# Substitutions in a minibinder against Epididymal secretory E1

The target is Epididymal secretory E1 from Brachionus plicatilis.

Target sequence: MLTFIIFSAIIGISKAQLDFKDCGSKNGAVKSIEVEGCTETPCKLIRGKNANVKIKFIPTISTITLRPRFTATVSGFSLNFSLDENDGCLLGASCPADRNVENQIEFSVPILNSFPIVKGQIKMRIVGDRNINIVCIEMPMQTSN

Starting minibinder: NPKHRMRPPPQVARNGEEFNEDDEDLEWIPLTDEELGEFLRIFVERAEAGEDFTVADILEAMRQ

Modelled complex:
Amino acid sequence: MLTFIIFSAIIGISKAQLDFKDCGSKNGAVKSIEVEGCTETPCKLIRGKNANVKIKFIPTISTITLRPRFTATVSGFSLNFSLDENDGCLLGASCPADRNVENQIEFSVPILNSFPIVKGQIKMRIVGDRNINIVCIEMPMQTSN
Amino acid sequence: NPKHRMRPPPQVARNGEEFNEDDEDLEWIPLTDEELGEFLRIFVERAEAGEDFTVADILEAMRQ
């Protein structure tokens, strides 16, 4: 009985341990990225559902603003986009952000049924004041049914 | 007020090119859910074909 419970708890922690590539977190450190329903990359983003994302990070500078920036890459072509709400201070961040204090941004991306089925890379940046890059995360992704 | 759409206009870059990060002045282009899907389908199709294109080229193709 006890061993079975421990085994189940170990399995449940995997969604907080996604591998990612740091693509240039010059003014911060990424602590974790969680994507709901994704336990390993490439994350399968299911059409008709939301991709719920949480990024924990530690800025190494103080900044009043935090803004997420997104880039999708397919076959060597990149497309930038933003969320409807792209003010990190309205997405769960503590603002102004204090230097060396852990912070977080949490957001939901609808994966529409109208989206194509595609494989690619997603780059997620968090920029602060003067567009200074705090965090850069890159990971493979794909849409599916 | 299309709060649930892409914000600012998408930008396309080829391998090794950088986006213009000073785009705070760009007008937001509202797309319906269906229009966004069509936009992305054309983007993927042209990217996989290795074609040269811009956001404006995709928007023009959508007006057909």
């Amino acid at each position: 009985m006890l061993t079975f419970i421990i085994f189940s708890a170990i399995i449940g922690i995997s969604k907080a341990q996604l591998d990612f590539k740091d693509c240039g977190s010059k003014n911060g450190a990424v602590k974790s990225i969680e994507v709901e329903g994704c336990t390993e990359t490439p994350c399968k983003l299911i059409r008709g559902k939301n991709a719920n994302v949480k990024i924990k990070f530690i800025p190494t500078i103080s900044t009043i603003t935090l803004r997420p920036r997104f880039t999708a890459t397919v076959s060597g072509f990149s497309l930038n986009f933003s969320l409807d709400e792209n003010d990190g201070c309205l997405l769960g961040a503590s603002c102004p952000a204090d230097r060396n204090v852990e912070n977080q941004i949490e957001f939901s991306v609808p994966i529409l049924n109208s989206f194509p089925i595609v494989k690619g890379q997603i780059k997620m940046r968090i920029v602060g004041d003067r567009n200074i890059n705090i965090v850069c995360i890159e990971m493979p992704m794909q849409t599916s049914n | 007020n299309p709060k649930h759409r892409m914000r600012p206009p998408p930008q396309v870059a080829r391998n090794g090119e950088e986006f213009n990060e000073d785009d705070e002045d760009l007008e937001w282009i509202p797309l319906t859910d269906e229009e966004l899907g069509e936009f992305l389908r054309i983007f993927v199709e042209r990217a996989e074909a290795g074609e040269d294109f811009t956001v404006a080229d995709i928007l023009e193709a959508m007006r057909q």

All structures and binding effects described here are computed, not measured.

## Trial 1: R5Q, Q11F, F19L

Binder Arg5 grazes target Ser82 and Asp84, Gln11 hydrogen-bonds to target Asn80, and Phe19 rests on target Thr71 and Ser78 through Asn80. What do R5Q, Q11F and F19L do?

Result: The set is predicted to be neutral, so the starting design remains the incumbent, the best so far. Gln5 gains backbone pairing with target Asp84, perhaps offsetting Phe11's lost hydrogen bonds and Leu19's narrower contact.

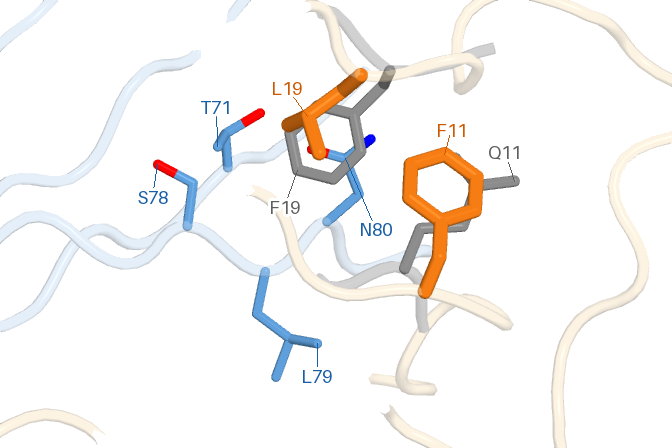
F19L and Q11F near target Thr71, Ser78, Leu79 and Asn80, with old side chains gray, new ones orange and target residues blue. In every panel, a dashed line is a polar contact in that particular model; some don't hold up in repeat predictions, and the text doesn't count them.

## Trial 2: P9A, A13V

Binder Pro9 brushes target Asn80, and Ala13 pairs backbones with target Ser78. How do P9A and A13V fare?

Result: They are predicted to be beneficial and enter the incumbent. Val13 keeps its pairing, while Ala9 forms a backbone hydrogen bond with target Asn80. Proline lacks an amide hydrogen, so replacing it may help the backbones pair, though neither substitution is tested alone.

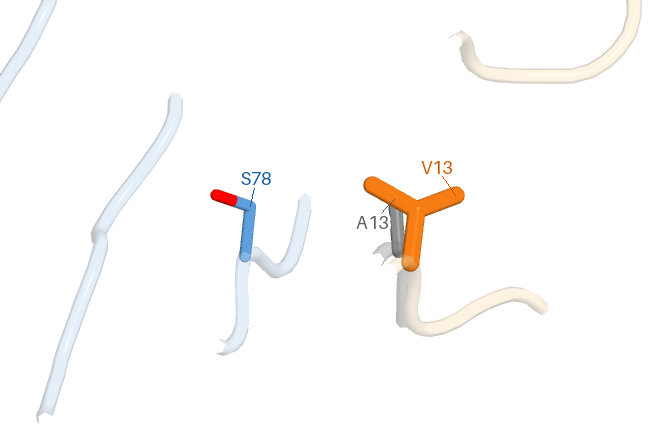
A13V beside target Ser78.

## Trial 3: R14L, D23E, V55A

Binder Arg14 lies against target Phe77, Asp23 skims target Arg69 and Asn131, and Val55 skims target Leu79. What follows from R14L, D23E and V55A?

Result: The predicted effect is deleterious. Leu14 retains its contact and Glu23 forms salt bridges with target Arg69 and Arg125, while Ala55 loses touch. These contacts do not readily explain the decline.

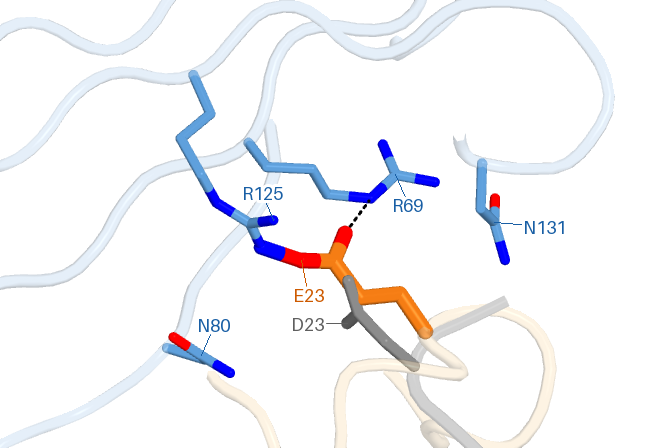
D23E with target Arg69, Asn80, Arg125 and Asn131.

## Trial 4: G37V, F43G

In the binder's second helix, Gly37 lies near target Ser114 through Pro116, and Phe43 covers target Val74, Phe77 and Leu79. What happens with G37V and F43G?

Result: This pair is predicted to be strongly deleterious. Val37 reaches target Leu112, Ser114 and Phe115, but Gly43 makes no lasting contact. Uncovering the hydrophobic patch probably costs much, and valine may also crowd the target.

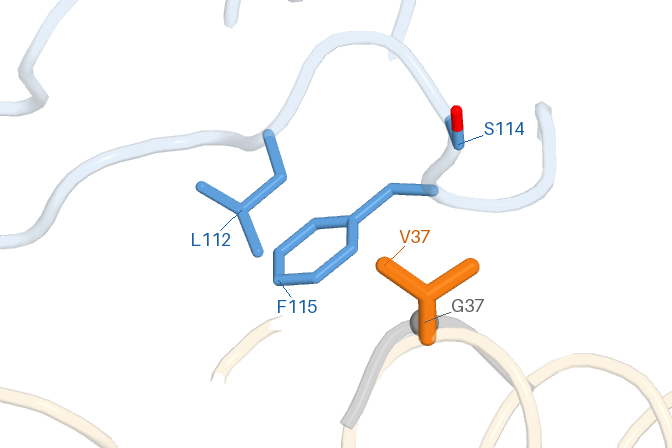
G37V against target Leu112, Ser114 and Phe115.

## Trial 5: A9V, F43W

Binder Ala9 pairs with target Asn80, and Phe43 sits on the hydrophobic patch. How do the larger side chains of A9V and F43W compare?

Result: They are predicted to be deleterious. Val9 keeps the backbone bond and Trp43 adds target Ser78, but binder Pro8 leaves target Leu79 and Phe19 leaves target Thr71. The extra bulk may displace neighbours.

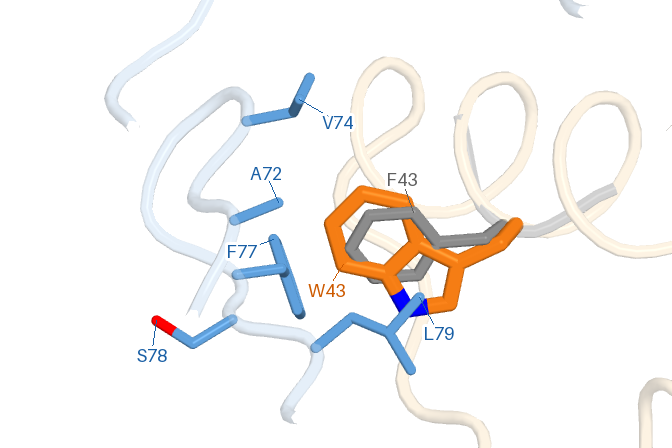
F43W among target Ala72, Val74, Phe77, Ser78 and Leu79.

## Trial 6: K3E, A47L

Binder Lys3 touches target Asn50 and Pro110, while Ala47 meets target Val74 and Phe77. What do K3E and A47L bring?

Result: The prediction is deleterious. Glu3 adds a hydrogen bond to target Asn50. Leu47 keeps alanine's partners, but binder Phe43 loses target Leu79, suggesting that leucine crowds the patch.

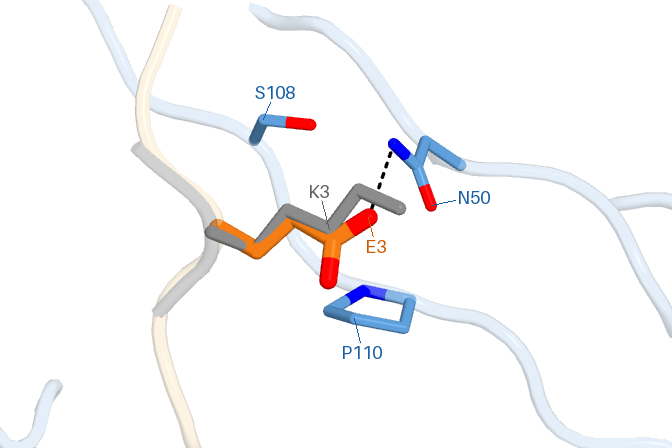
K3E near target Asn50, Ser108 and Pro110.

## Trial 7: R5V, M6T

In the incumbent, Arg5 pairs backbones with target Asp84, and Met6 nestles against target Phe81, Val109 and Phe115. What is the effect of R5V and M6T?

Result: The substitutions are predicted to be deleterious. The binder shifts, with Val5 on target Pro110 and Thr6 hydrogen-bonding to target Asp84, Glu85 and Ser108. Short, polar threonine probably cannot replace methionine's hydrophobic reach.

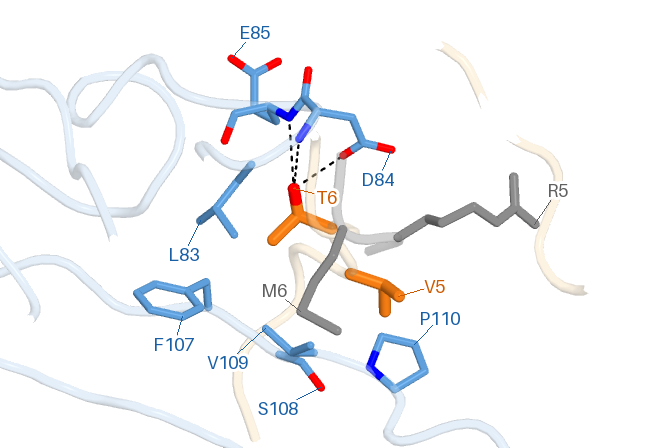
M6T and R5V near target Leu83 through Glu85 and Phe107 through Pro110, with the old binder overlaid on the new pose.

## Trial 8: R5K, D33L

Binder Arg5 bonds to target Asp84, and Asp33 leans on target Leu112. Where do R5K and D33L lead?

Result: A deleterious effect is predicted. The pose changes: Lys5 loses steady contact, and Leu33 settles on target Phe81, Leu83, Val109 and Pro110. That hydrophobic surface may draw leucine in at the expense of the binder's N-terminal contacts.

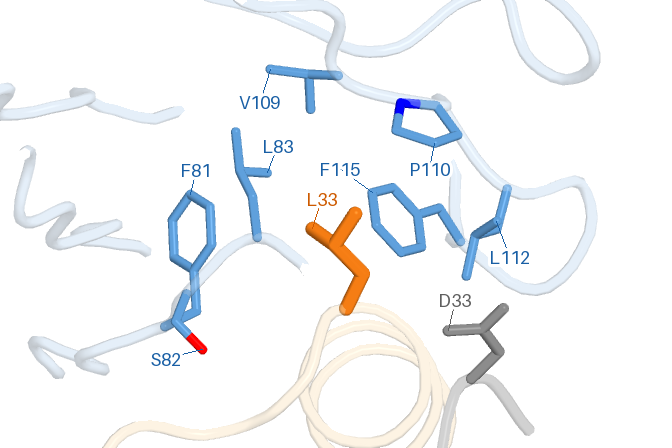
D33L near target Phe81, Leu83, Val109 and Pro110, with the old binder overlaid on the new pose.

## Trial 9: A9H, R41L, A47R

Binder Ala9 pairs with target Asn80, and Ala47 touches target Val74 and Phe77. Binder Arg41 contacts target Ser114 and Pro116, close to the like charge of target Arg47. How do A9H, R41L and A47R perform?

Result: Together they are predicted to be strongly deleterious. His9 keeps its pairing, but Leu41 loses the hydrogen bond to target Ser114. Binder Arg47 trades target Val74 for a bond to Ser75, and Phe19 loses much of its packing. A long, charged side chain may suit the hydrophobic patch poorly.

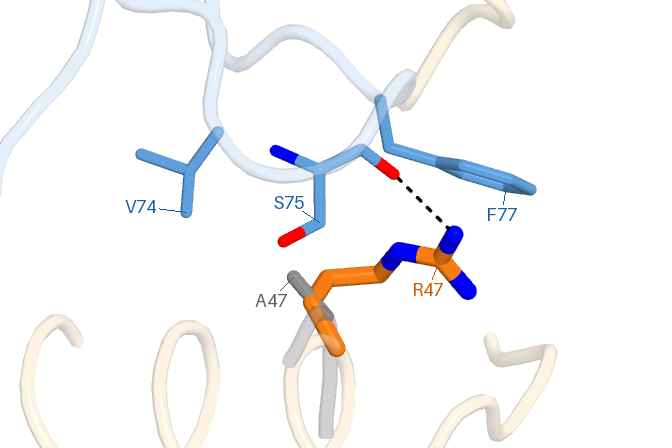
A47R beside target Val74, Ser75 and Phe77.

## Trial 10: V12I, V13D, G37D

Binder Val12 rests on target Phe77, Val13 pairs with target Ser78, and Gly37 lies near target Ser114. What comes of V12I, V13D and G37D?

Result: The predicted effect is strongly deleterious. Asp37 hydrogen-bonds to target Ser114, but Ile12 leaves Phe77, and both Asp13 and binder Asn15 lose their backbone pairing. Aspartate favors extended backbones less than valine does, which may loosen this stretch.

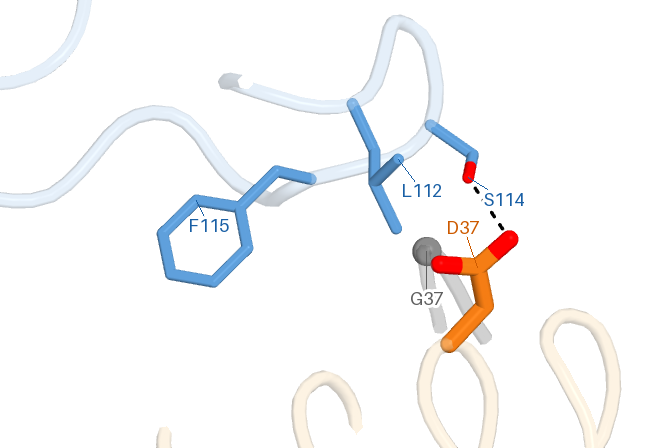
G37D near target Leu112, Ser114 and Phe115.

## Trial 11: P8Q, F19M, E24N

Binder Pro8 contacts target Leu79 and Phe81, Phe19 covers target Thr71 and Ser78 through Asn80, and Glu24 has no steady partner. What do P8Q, F19M and E24N change?

Result: They are predicted to be deleterious. Gln8 only grazes the target, Met19 keeps just target Ser78 and Asn80, and Asn24 stays free. Since Leu19 appeared in a neutral set, losing proline's packing is the likelier cause.

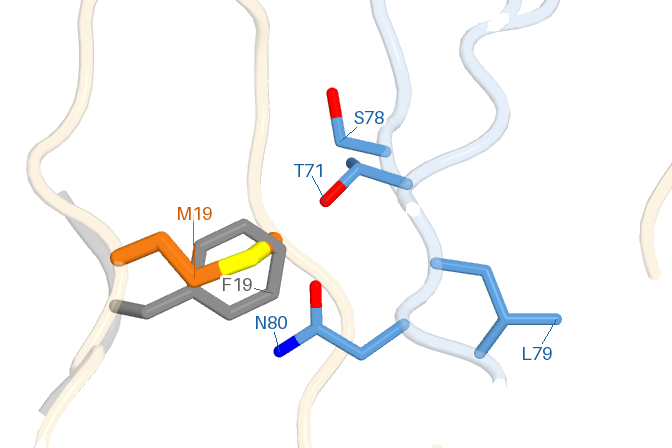
F19M with target Thr71, Ser78, Leu79 and Asn80.

## Trial 12: K3E, D25E

Binder Lys3 touches target Asn50 and Pro110, whereas Asp25 makes no lasting contact. How does K3E fare alongside D25E?

Result: The pair is predicted to be beneficial and joins the incumbent. Glu3 again hydrogen-bonds to target Asn50. Glu25 stays free, but binder Glu24 gains a salt bridge with target Arg67. Either substitution could be responsible, and the contrast with trial 6 casts suspicion on A47L.

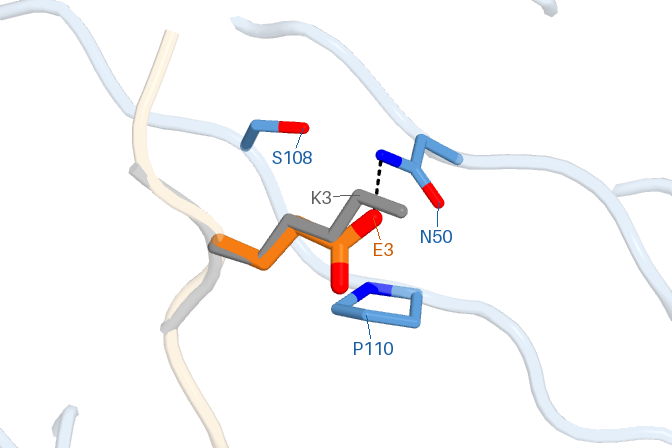
K3E beside target Asn50, Ser108 and Pro110.

## Trial 13: R7E, L26M

Binder Arg7 pairs backbones with target Ser82 and touches Asp84, while Leu26 brushes target Asn80. Do R7E and L26M matter?

Result: They are predicted to be neutral and are not kept. Met26 has no steady contact. Glu7 preserves arginine's contacts despite the reversed charge, suggesting that backbone pairing matters more than charge here.

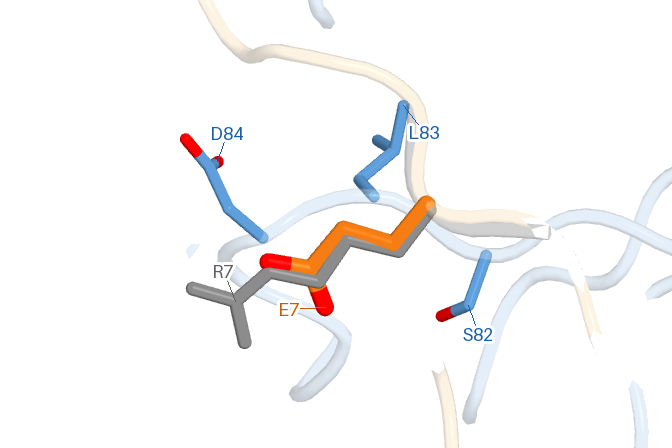
R7E along target Ser82, Leu83 and Asp84.

## Trial 14: N15E, E24D, R46L

Binder Asn15 pairs with target Gly76, Glu24 engages target Arg67 and Asn131, and Arg46 has no stable partner. What results from N15E, E24D and R46L?

Result: This combination is predicted to be beneficial and becomes the incumbent. Glu15 keeps the pairing and reaches target Thr73. Asp24 hydrogen-bonds to target Asn131 but loses the salt bridge. Leu46 stays off the target, while binder Val44 gains target Val74. The added packing may explain the gain.

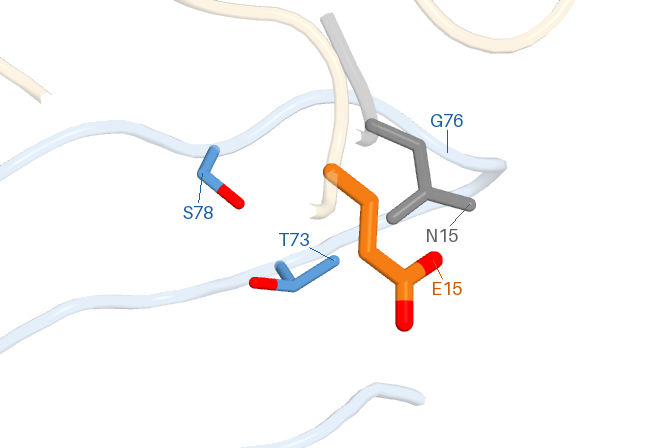
N15E near target Thr73, Gly76 and Ser78.

## Trial 15: P8D, E21M

Binder Pro8 sits on target Leu79 and Phe81, and Glu21 skims target Asn131. What do P8D and E21M do?

Result: The prediction is strongly deleterious. Both new residues make only glancing contact, the pose shifts, and binder Glu3 and His4 lose hydrogen bonds. As with glutamine, a polar side chain seems a poor replacement for proline on this hydrophobic surface.

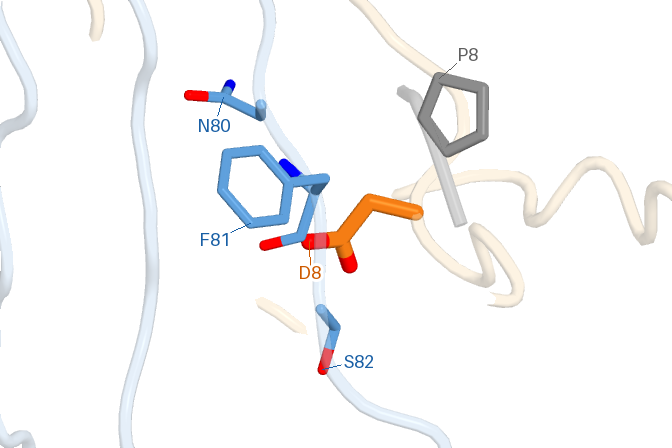
P8D near target Asn80, Phe81 and Ser82, with the old binder overlaid on the new pose.

## Trial 16: R41Q, F43Y

Binder Arg41 rests on target Pro116, and Phe43 on target Val74, Phe77 and Leu79. How do R41Q and F43Y compare?

Result: The pair is predicted to be neutral, leaving the incumbent unchanged. Both keep their packing. Gln41 bonds to the target backbone at Ser114, and Tyr43 at Ala72, Val74 and Phe77. The cost of shedding water may cancel the value of these bonds.

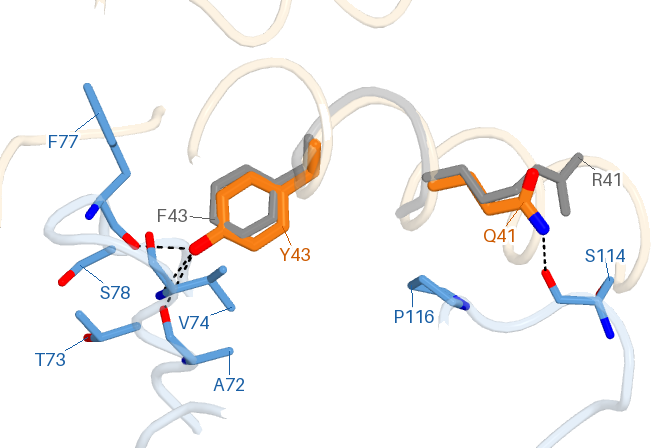
F43Y and R41Q with target Ala72, Val74, Phe77, Ser114 and Pro116.

## Trial 17: N1Y, R7F, D33Y

Binder Asn1 grazes target Glu106 and Ser108, Arg7 pairs with target Ser82, and Asp33 touches target Leu112. What follows from N1Y, R7F and D33Y?

Result: These aromatics are predicted to be strongly deleterious. Tyr33 adds a backbone bond to target Ser114, but Tyr1 has no steady contact, Phe7 loses its pairing, and binder Glu3 and His4 lose hydrogen bonds. The N-terminal segment probably loosens.

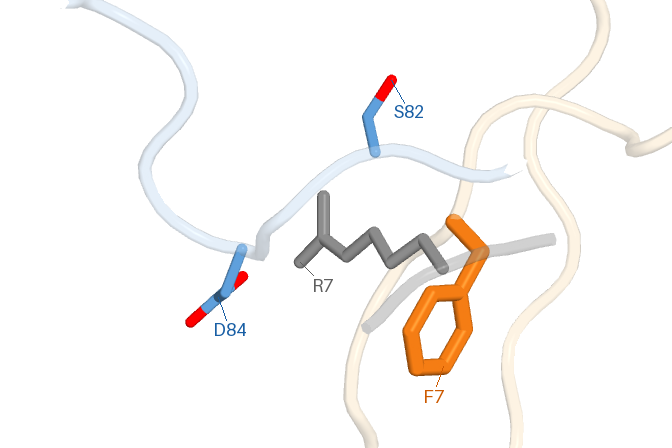
R7F beside target Ser82 and Asp84.

## The final design and what the target wants

The best design comes from trial 14 and carries K3E, P9A, A13V, N15E, E24D, D25E and R46L. It is predicted to be far better than the start, with a confidently modelled interface.

Final sequence: NPEHRMRPAPQVVREGEEFNEDDDELEWIPLTDEELGEFLRIFVELAEAGEDFTVADILEAMRQ

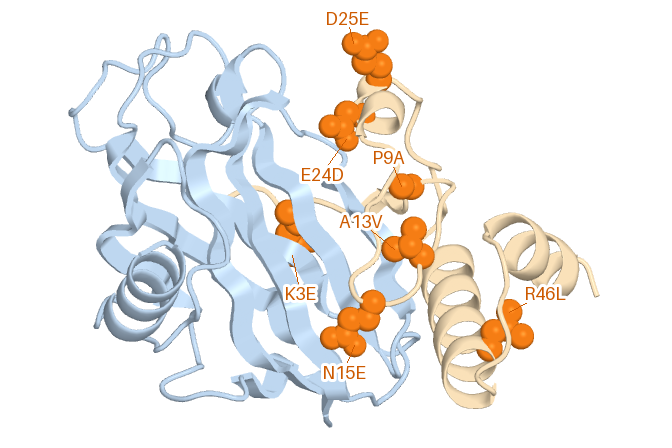
The final complex, with the target pale blue, the binder pale orange and substituted side chains as orange spheres.

Because substitutions come in groups, preferences at single positions are inferences. The predictions favor an extended binder segment whose positions 5, 7, 9, 13 and 15 pair backbones with target Asp84, Ser82, Asn80, Ser78 and Gly76. Alanine suits position 9, valine 13, and glutamate 3 and 15, while position 7 accepts either charge. Nonpolar Met6 and Pro8 cover target Phe81 and its neighbours, and Phe19 and Trp28 add aromatic packing around target Asn80.

On the binder's second helix, the predictions favor hydrophobic Leu36, Leu40 and Val44 against target Phe115, Pro116 and Val118. Phenylalanine or tyrosine at 43, with small alanine at 47, suits the target's Val74, Phe77 and Leu79 patch.

The predictions argue against polar replacements at binder positions 6 and 8, aspartate at 13, phenylalanine at 7, glycine or tryptophan at 43, and larger residues at 33, 37 and 47. New polar contacts seem to offer little when they come at the expense of backbone pairing or hydrophobic fit.